# Side-chain changes in a nanobody against a Bacteroides DUF1573 protein

The target is a DUF1573 domain-containing protein from Bacteroides, possibly a single domain of it.

Target sequence: MQNTKTSDICFTDTLHNFGTIPLSQPIDSFDFKFTNCGQKKLVILGVEVSCRCTKVYYSHAPIEPDKESFIRVIYDARGHQPEYFNKSIKVISNAKKDIVTLKISGNLQ

Starting nanobody, numbered sequentially along the chain, as is the target: DVQLQASGGGSVQAGGSLRLSCVASQNIFSGFSLGWYRQVPGSQRERVALIVGSKIRYAGSVEGRFTISRDNAKNSIYLQMNNLKPEDSAVYYCRASSGTEYWGQGTQVTVSS

Backbone model:
């Protein structure tokens, strides 16, 4: 038997470039879509962010095989100086590969 | 709505090959999980192959024999089926999902021994 039944997490994209975000409206968001590409229920257990400027939302409910969900990432740079940014979000789950790193980037000006 | 048109099924002797095609009415490359599923009467539809982003997953029973692929310019996904076996006989359905599921109408594959 080569097949151990597990959940598995497959993101359509793990990198997102916001491009230029104006200082006048320094808030933007992106949904990192994923599929449970495994055989058992997938549960997102938590996230770790590299910056307080990054807020993350996700469903806490189990995701059935073949069903989709997303990790919503909000970059909120109110009060920040102009900067090029690159921030990481670690997504922790019960999947076989238990940690997936997502990244957002852009230029705040 | 996305509409999917499946084709390429037919009858073939065991050991033979078939190539299934599925054409979408609109862009299916960004944000979609794309796959092929199969169903025999009286059974649940089972996943055969799946593309999500750069990741590809196969059912164990077809790994090494089947290849899923896509052609972004033609809004199409394909299933190349080699070394076919009688147990591969089923109606094959393509699927595209972005939270909402879209299914093709199915194409019959029959493998004779």
């Amino acid at each position: 038997m080569q097949n151990t039944k597990t959940s598995d997490i497959c993101f359509t994209d793990t990198l997102h470039n916001f491009g230029t975000i104006p200082l006048s409206q320094p808030i933007d968001s992106f949904d990192f879509k994923f599929t449970n590409c495994g055989q058992k229920k997938l549960v997102i257990l938590g996230v770790e962010v590299s910056c307080r400027c990054t807020k993350v939302y996700y469903s806490h409910a189990p995701i059935e095989p073949d069903k989709e969900s997303f990790i919503r990432v909000i970059y909120d740079a109110r009060g920040h100086q102009p900067e090029y940014f690159n921030k990481s979000i670690k997504v922790i789950s019960n999947a076989k590969k238990d940690i997936v790193t997502l990244k957002i980037s852009g230029n705040l000006q | 709505d996305v509409q999917l048109q499946a084709s390429g099924g037919g009858s073939v002797q065991a050991g033979g090959s078939l190539r299934l095609s599925c054409v979408a009415s609109q862009n299916i490359f960004s944000g979609f999980s794309l796959g092929w599923y199969r169903q025999v009467p009286g059974s649940q539809r089972e996943r055969v192959a799946l593309i999500v982003g750069s990741k590809i997953r196969y059912a164990g029973s077809v790994e090494g024999r089947f290849t899923i692929s896509r052609d972004n310019a033609k809004n199409s996904i394909y299933l190349q089926m080699n070394n076919l076996k009688p147990e591969d006989s089923a109606v094959y359905y393509c699927r595209a999902s972005s939270g909402t599921e879209y299914w093709g109408q199915g194409t019959q594959v029959t493998v004779s021994s």

All structures and outcomes here are model predictions, and none has been checked by experiment.

## 1. G31->H

The binder's G31, in CDR1, only grazes the target's T12 and K33. On a quick pass, G31->H is predicted to be about binding-neutral. The histidine brushes T12 and no longer touches K33, so the added ring seems to find little to do. The starting design remains the incumbent, the best design so far.

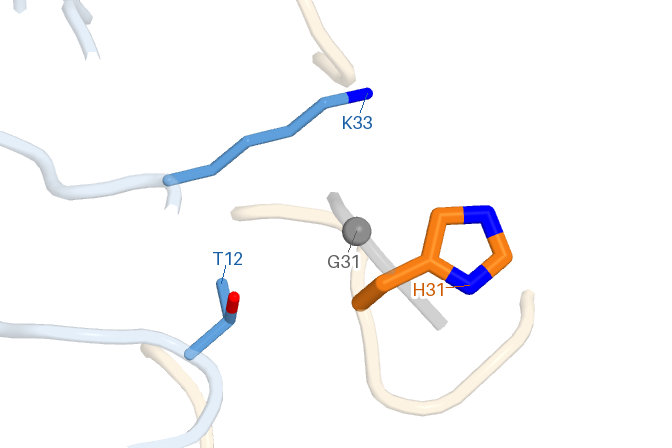
G31->H near the target's T12 and K33, with the old side chain in gray, the new one in orange and target residues in blue. Only one of the repeated predictions is pictured each time, with dashes for its possible hydrogen bonds; the text counts only contacts that most of the models share.

## 2. V52->I

V52, in the binder's CDR2, rests against the target's C10, T12 and T35. The predicted effect of V52->I on binding is strongly detrimental, and the mutant cannot be placed reliably on the target. Isoleucine keeps valine's branched, nonpolar character and adds just one carbon, which suggests a snug site with little room to spare.

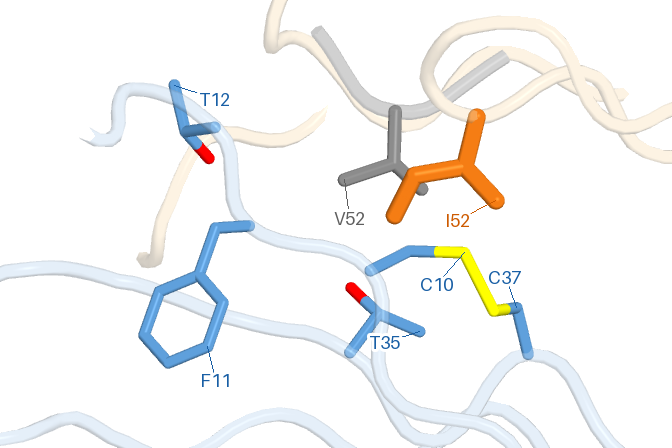
V52->I beside the target's C10, F11, T12, T35 and C37.

## 3. S33->E

The binder's S33, in CDR1, forms a hydrogen bond with the target's E68. The verdict on S33->E is greatly reduced predicted binding, with no dependable model of the complex. A serine hydroxyl can donate a hydrogen bond to a carboxylate. Glutamate normally cannot, and it probably brings a repelling negative charge close to E68.

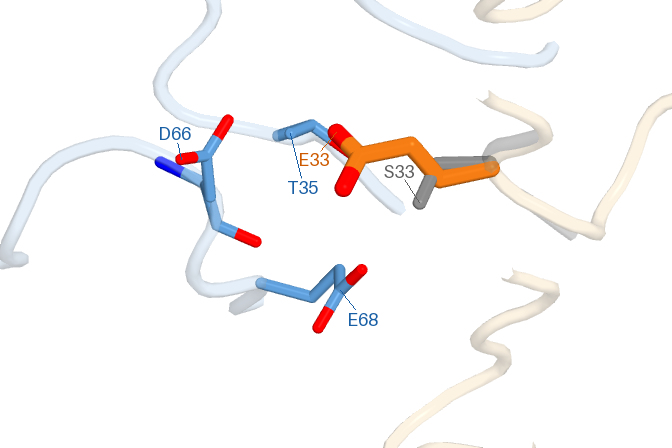
S33->E, laid onto the incumbent's pose, with the target's T35, D66 and E68.

## 4. R57->K

R57, in CDR2, makes a salt bridge with the target's D8 and lies against its C37. At first look, R57->K seems to leave predicted binding about where it was. Lysine preserves both interactions, although the binder's framework residue R47 loses its hydrogen bond to the backbone of the target's N36. Either long, positive side chain apparently serves here. The incumbent keeps its arginine.

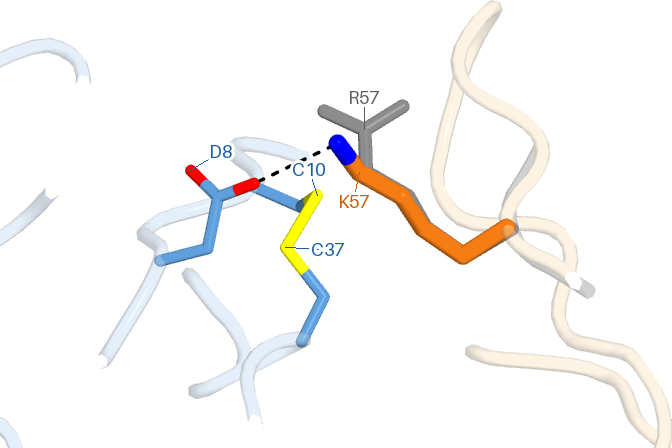
R57->K with the target's D8, C10 and C37.

## 5. S97->H

S97, in CDR3, is another binder serine that hydrogen-bonds to the target's E68. The computed effect of S97->H on binding is highly unfavorable, and the mutant's position on the target is uncertain. Histidine can also donate a hydrogen bond, but its ring is probably too bulky to do so from the spot where a small hydroxyl fits.

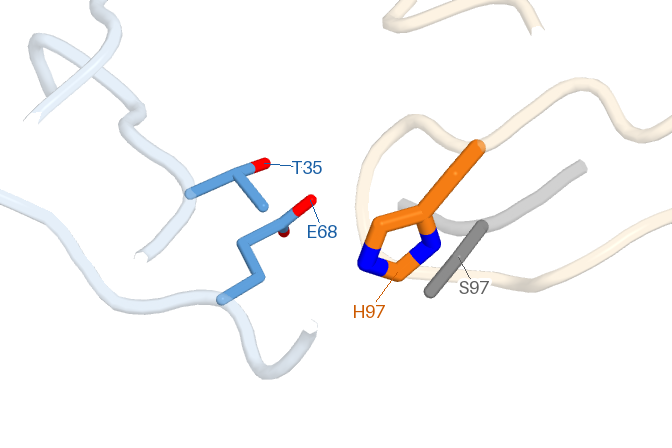
S97->H next to the target's T35 and E68.

## 6. R95->K

The binder's R95, in CDR3, hydrogen-bonds to the backbone of the target's D66 and forms a salt bridge with its E68. The modelled verdict on R95->K is reduced binding, and no trustworthy pose emerges. Lysine retains the charge but is shorter and lacks arginine's broad guanidinium group, so it may be unable to span both partners. A swap tolerated at one position need not be tolerated at another.

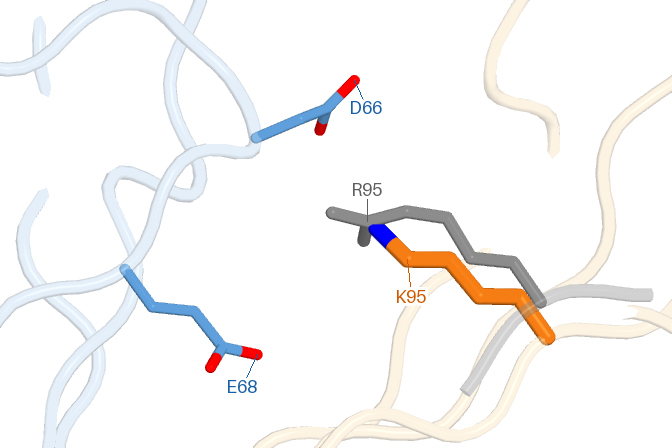
R95->K with the target's D66 and E68.

## 7. L50->F

L50, in CDR2, makes a nonpolar contact with C37, in a loop of the target. A quick assessment of L50->F predicts that it hurts binding badly. The mutant has no convincing bound arrangement. Phenylalanine is hydrophobic too, so the likely trouble is shape: a rigid, flat ring may not fit the space that leucine fills.

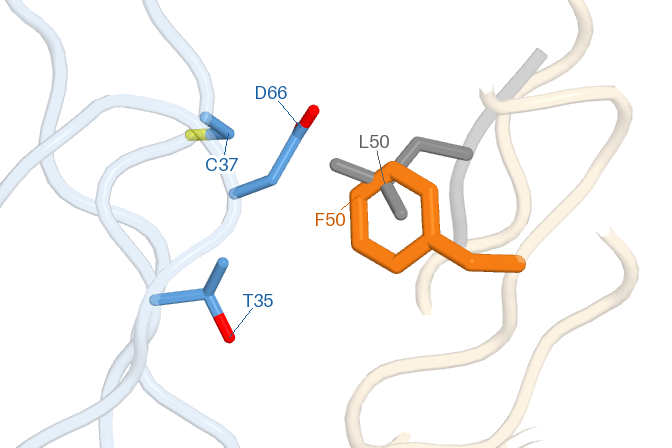
L50->F near the target's T35, C37 and D66.

## 8. G99->S

The binder's G99, in CDR3, has only a glancing contact with the target's E68. The effect of G99->S on binding is predicted to be detrimental, and the docking becomes uncertain. The contacts do not explain this loss. One possibility is that a short polar side chain restricts the loop without gaining a useful interaction in return.

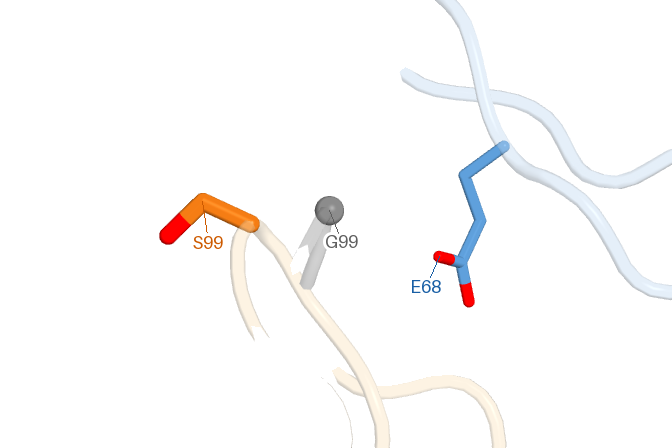
G99->S beside the target's E68.

## 9. R57->F

The incumbent's R57 still pairs with the target's D8 and leans on its C37. The verdict on R57->F is a large drop in predicted binding, with no reliable placement of the mutant. Phenylalanine cannot form a salt bridge. Since lysine was tolerated, the position probably needs a positive charge on a flexible chain, and a hydrophobic surface alone is not enough.

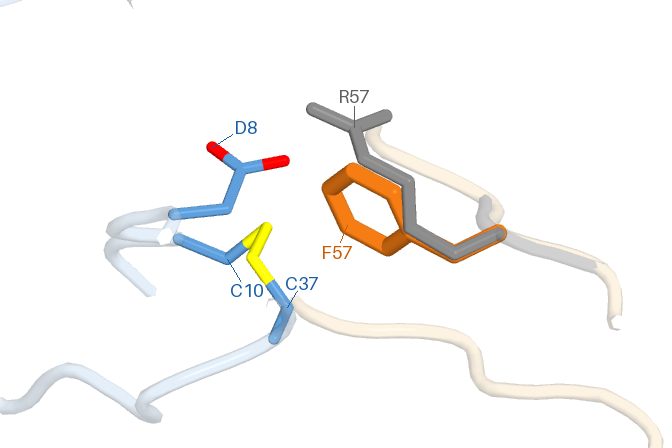
R57->F, superposed on the incumbent's pose, with the target's D8, C10 and C37.

## 10. G53->A

G53, in the binder's CDR2, lightly touches the target's F11 and T12. On a quick pass, G53->A looks very harmful to predicted binding, and the complex is no longer modelled with confidence. Such faint contacts offer no clear explanation. The added methyl group may crowd the target, or the loop may need a backbone conformation that only glycine adopts easily.

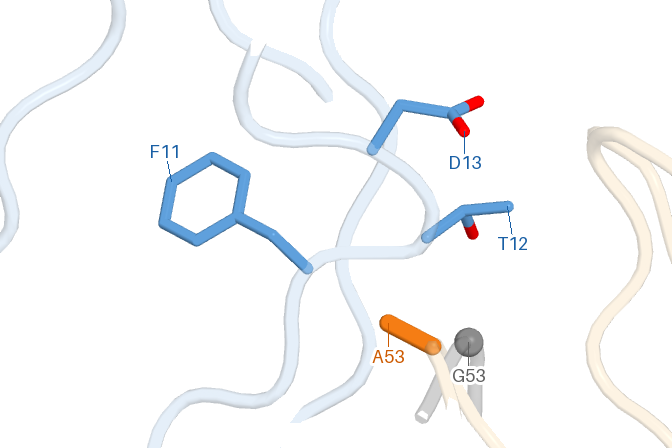
G53->A near the target's F11, T12 and D13.

## 11. V52->L

This mutant returns to the binder's V52, nestled against the target's C10, T12 and T35. The predicted effect of V52->L on binding is severely detrimental, and no credible pose is found. Leucine has the same size as isoleucine but branches farther from the backbone. That both fare poorly points to excess volume more than to the position of the branch.

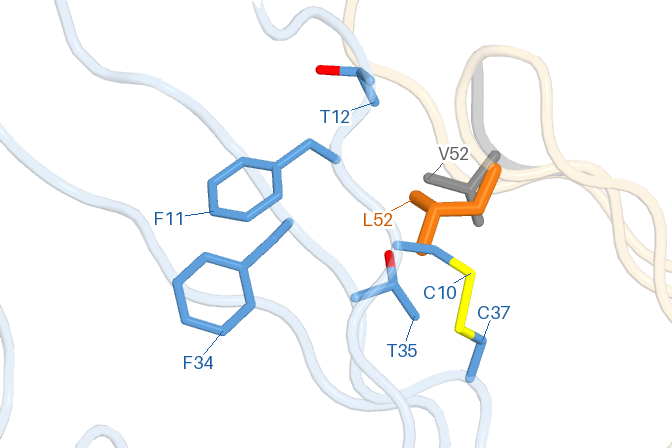
V52->L, laid onto the incumbent's pose, among the target's C10, F11, T12, F34, T35 and C37.

## 12. F32->I

The binder's F32, in CDR1, just skims the target's T12. The computed verdict on F32->I is essentially unchanged binding. Isoleucine sits against the target's K33 and E68 instead, but these new contacts bring no clear benefit. The aromatic ring appears dispensable, though the incumbent stays as it is.

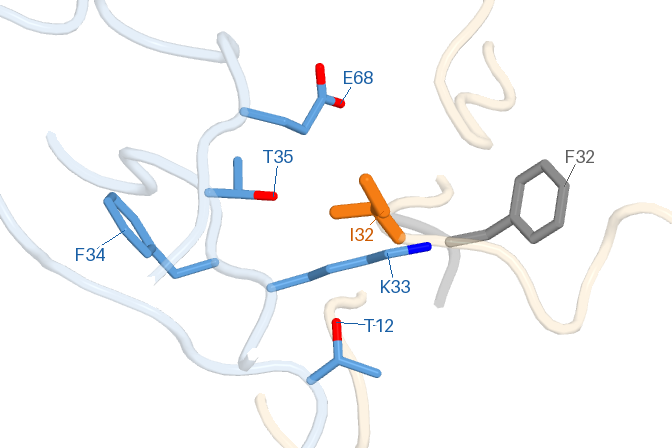
F32->I with the target's T12, K33, F34, T35 and E68.

## 13. L50->Y

The incumbent's L50 lies against the target's C37, as before. At first look, L50->Y is expected to weaken binding greatly, and the mutant's placement cannot be trusted. Tyrosine adds a hydroxyl to the ring already tried here, with no sign of rescue. Both results suggest that this site has no room for an aromatic side chain.

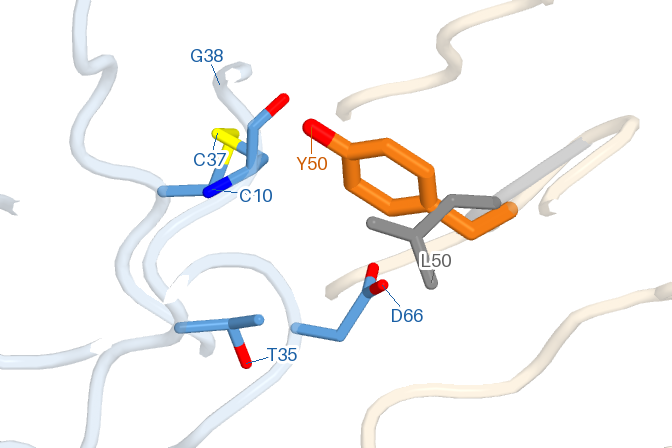
L50->Y, superposed on the incumbent's pose, with the target's C10, T35, C37, G38 and D66.

## 14. G99->Y

G99 in CDR3 has no side chain and scarcely meets the target's E68. The predicted effect of G99->Y on binding is strongly favorable, and this mutant becomes the incumbent.

The tyrosine lies across K33, E68, S69 and F70, all on strands of the target. The binder also gains hydrogen bonds to the target's K33, from S98 and from the backbone of G31. Meanwhile, the binder's S33 loses its hydrogen bond to the target's E68, R95 loses its salt bridge to that same glutamate, and V52 leaves the target's T12.

The gain probably comes from a broad ring covering surface that neither glycine nor serine can reach. Even charged residues such as lysine and glutamate offer nonpolar stems for a ring to rest on.

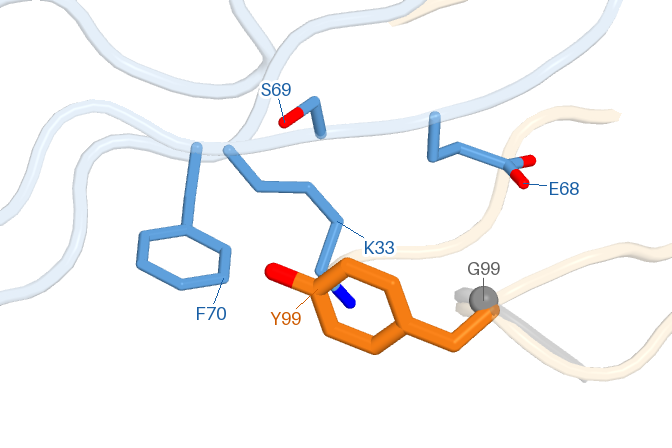
G99->Y with the target's K33, E68, S69 and F70.

## 15. V52->Y

In the new incumbent, which carries Y99, V52 touches the target's C10 and T35. The verdict on V52->Y is much weaker predicted binding, without a dependable bound structure. Tyrosine is larger still than isoleucine or leucine, so crowding is again the likely cause. An aromatic ring seems useful only where there is space for it.

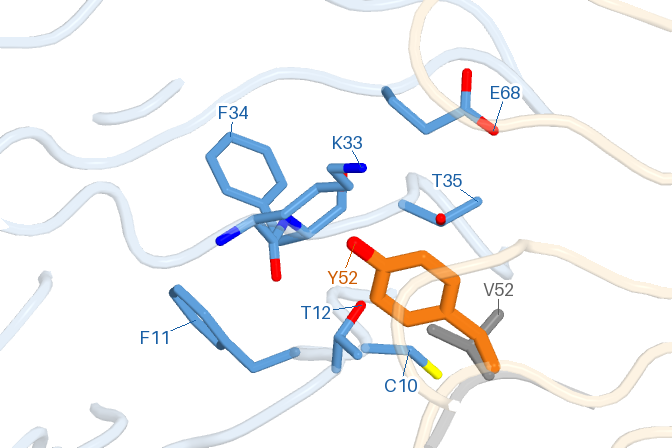
V52->Y, laid onto the incumbent's pose, with the target's C10, F11, T12, K33, F34, T35 and E68.

## 16. S98->W

The binder's S98, next to Y99 in CDR3, hydrogen-bonds to the target's K33. On a quick pass, S98->W is predicted to help binding, and the mutant, with both W98 and Y99, takes over as the incumbent.

Tryptophan gives up the hydrogen bond and rests against the lysine instead. The binder's S33 now hydrogen-bonds to the target's K33 and T35 and regains its bond to E68. An indole ring suits lysine's long hydrocarbon stem, and the benefit may come from that packing, from the richer network around the serine, or from both.

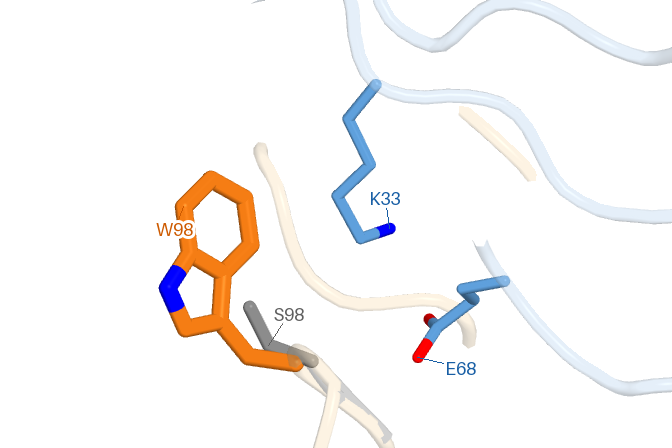
S98->W beside the target's K33 and E68.

## 17. Y99->T

The incumbent's Y99 covers the target's K33, E68, S69 and F70, and its backbone hydrogen-bonds to E68. The modelled effect of Y99->T on binding is strongly detrimental. Threonine keeps only a faint contact with E68, and the binder's S33 loses its hydrogen bond to the target's K33. Like the earlier serine mutant, this suggests that the ring's reach is what matters and a hydroxyl cannot replace it. Y99 stays.

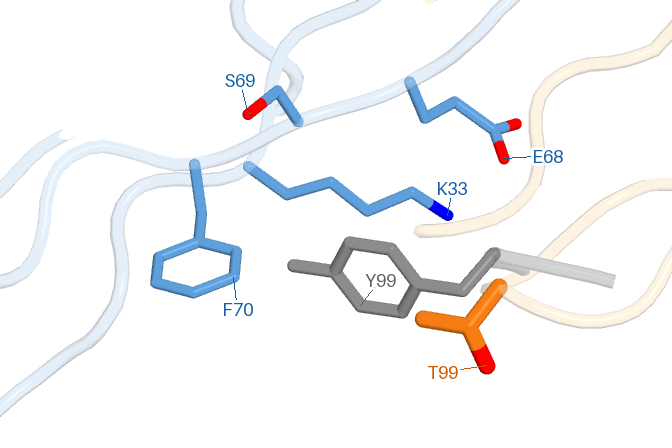
Y99->T with the target's K33, E68, S69 and F70.

## 18. G31->D

The binder's G31 now hydrogen-bonds to the target's K33 through its backbone. The verdict on G31->D is sharply reduced predicted binding, so the incumbent stands.

Aspartate lies against that lysine and forms a salt bridge with it, but the backbone hydrogen bond disappears, as does the bond from the binder's S33 to the lysine. The new charge pair probably disturbs a better arrangement. Histidine was neutral here before this network existed, so the result does not show that every side chain is excluded.

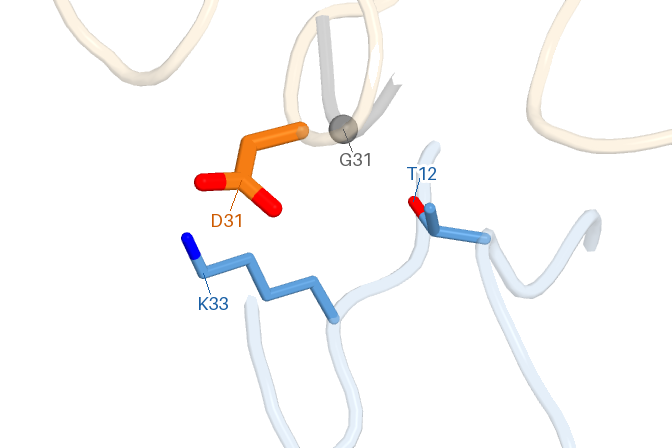
G31->D near the target's T12 and K33.

## What this target wants from a binder

The best design overall carries G99->Y and S98->W. It is predicted to bind far better than the starting nanobody, with a confidently modelled interface.

Final sequence: DVQLQASGGGSVQAGGSLRLSCVASQNIFSGFSLGWYRQVPGSQRERVALIVGSKIRYAGSVEGRFTISRDNAKNSIYLQMNNLKPEDSAVYYCRASWYTEYWGQGTQVTVSS

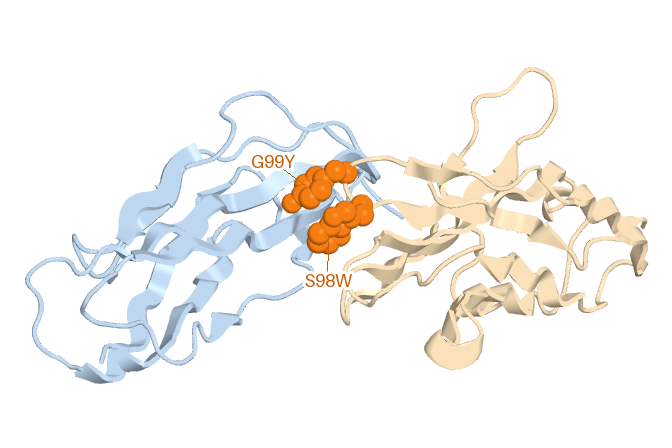
The final complex, with the target in pale blue, the binder in pale orange and the side chains that differ from the start as orange spheres.

The predictions favor large aromatic side chains at binder positions 98 and 99, with W98 on the target's K33 and Y99 spread over its K33, E68, S69 and F70. Beside them they favor small hydroxyl groups: the binder's S33 bonds to the target's K33, T35 and E68, and S97 also bonds to E68. The backbone of the binder's G31 adds a hydrogen bond to the target's K33.

In CDR2, the models favor a close aliphatic fit, with L50 on the target's C37, V52 on its C10 and T35, and glycine at binder position 53. They prefer arginine at 95, which bonds to the backbone of the target's D66, and accept arginine or lysine at 57, opposite its D8.

Other binder residues contribute contacts but were never varied. Y37 and R47 engage the target's D66, and R47 also bonds to its backbone from N36 to G38. K55 rests on the target's C10, and E101 pairs with its K67.

The predictions argue against enlarging the binder at 52, 53 or 97, placing rings at 50 or 57, introducing acids at 31 or 33, and using small polar residues at 99. Throughout, they favor covering open target surface while preserving the close fits and hydrogen-bond networks around it.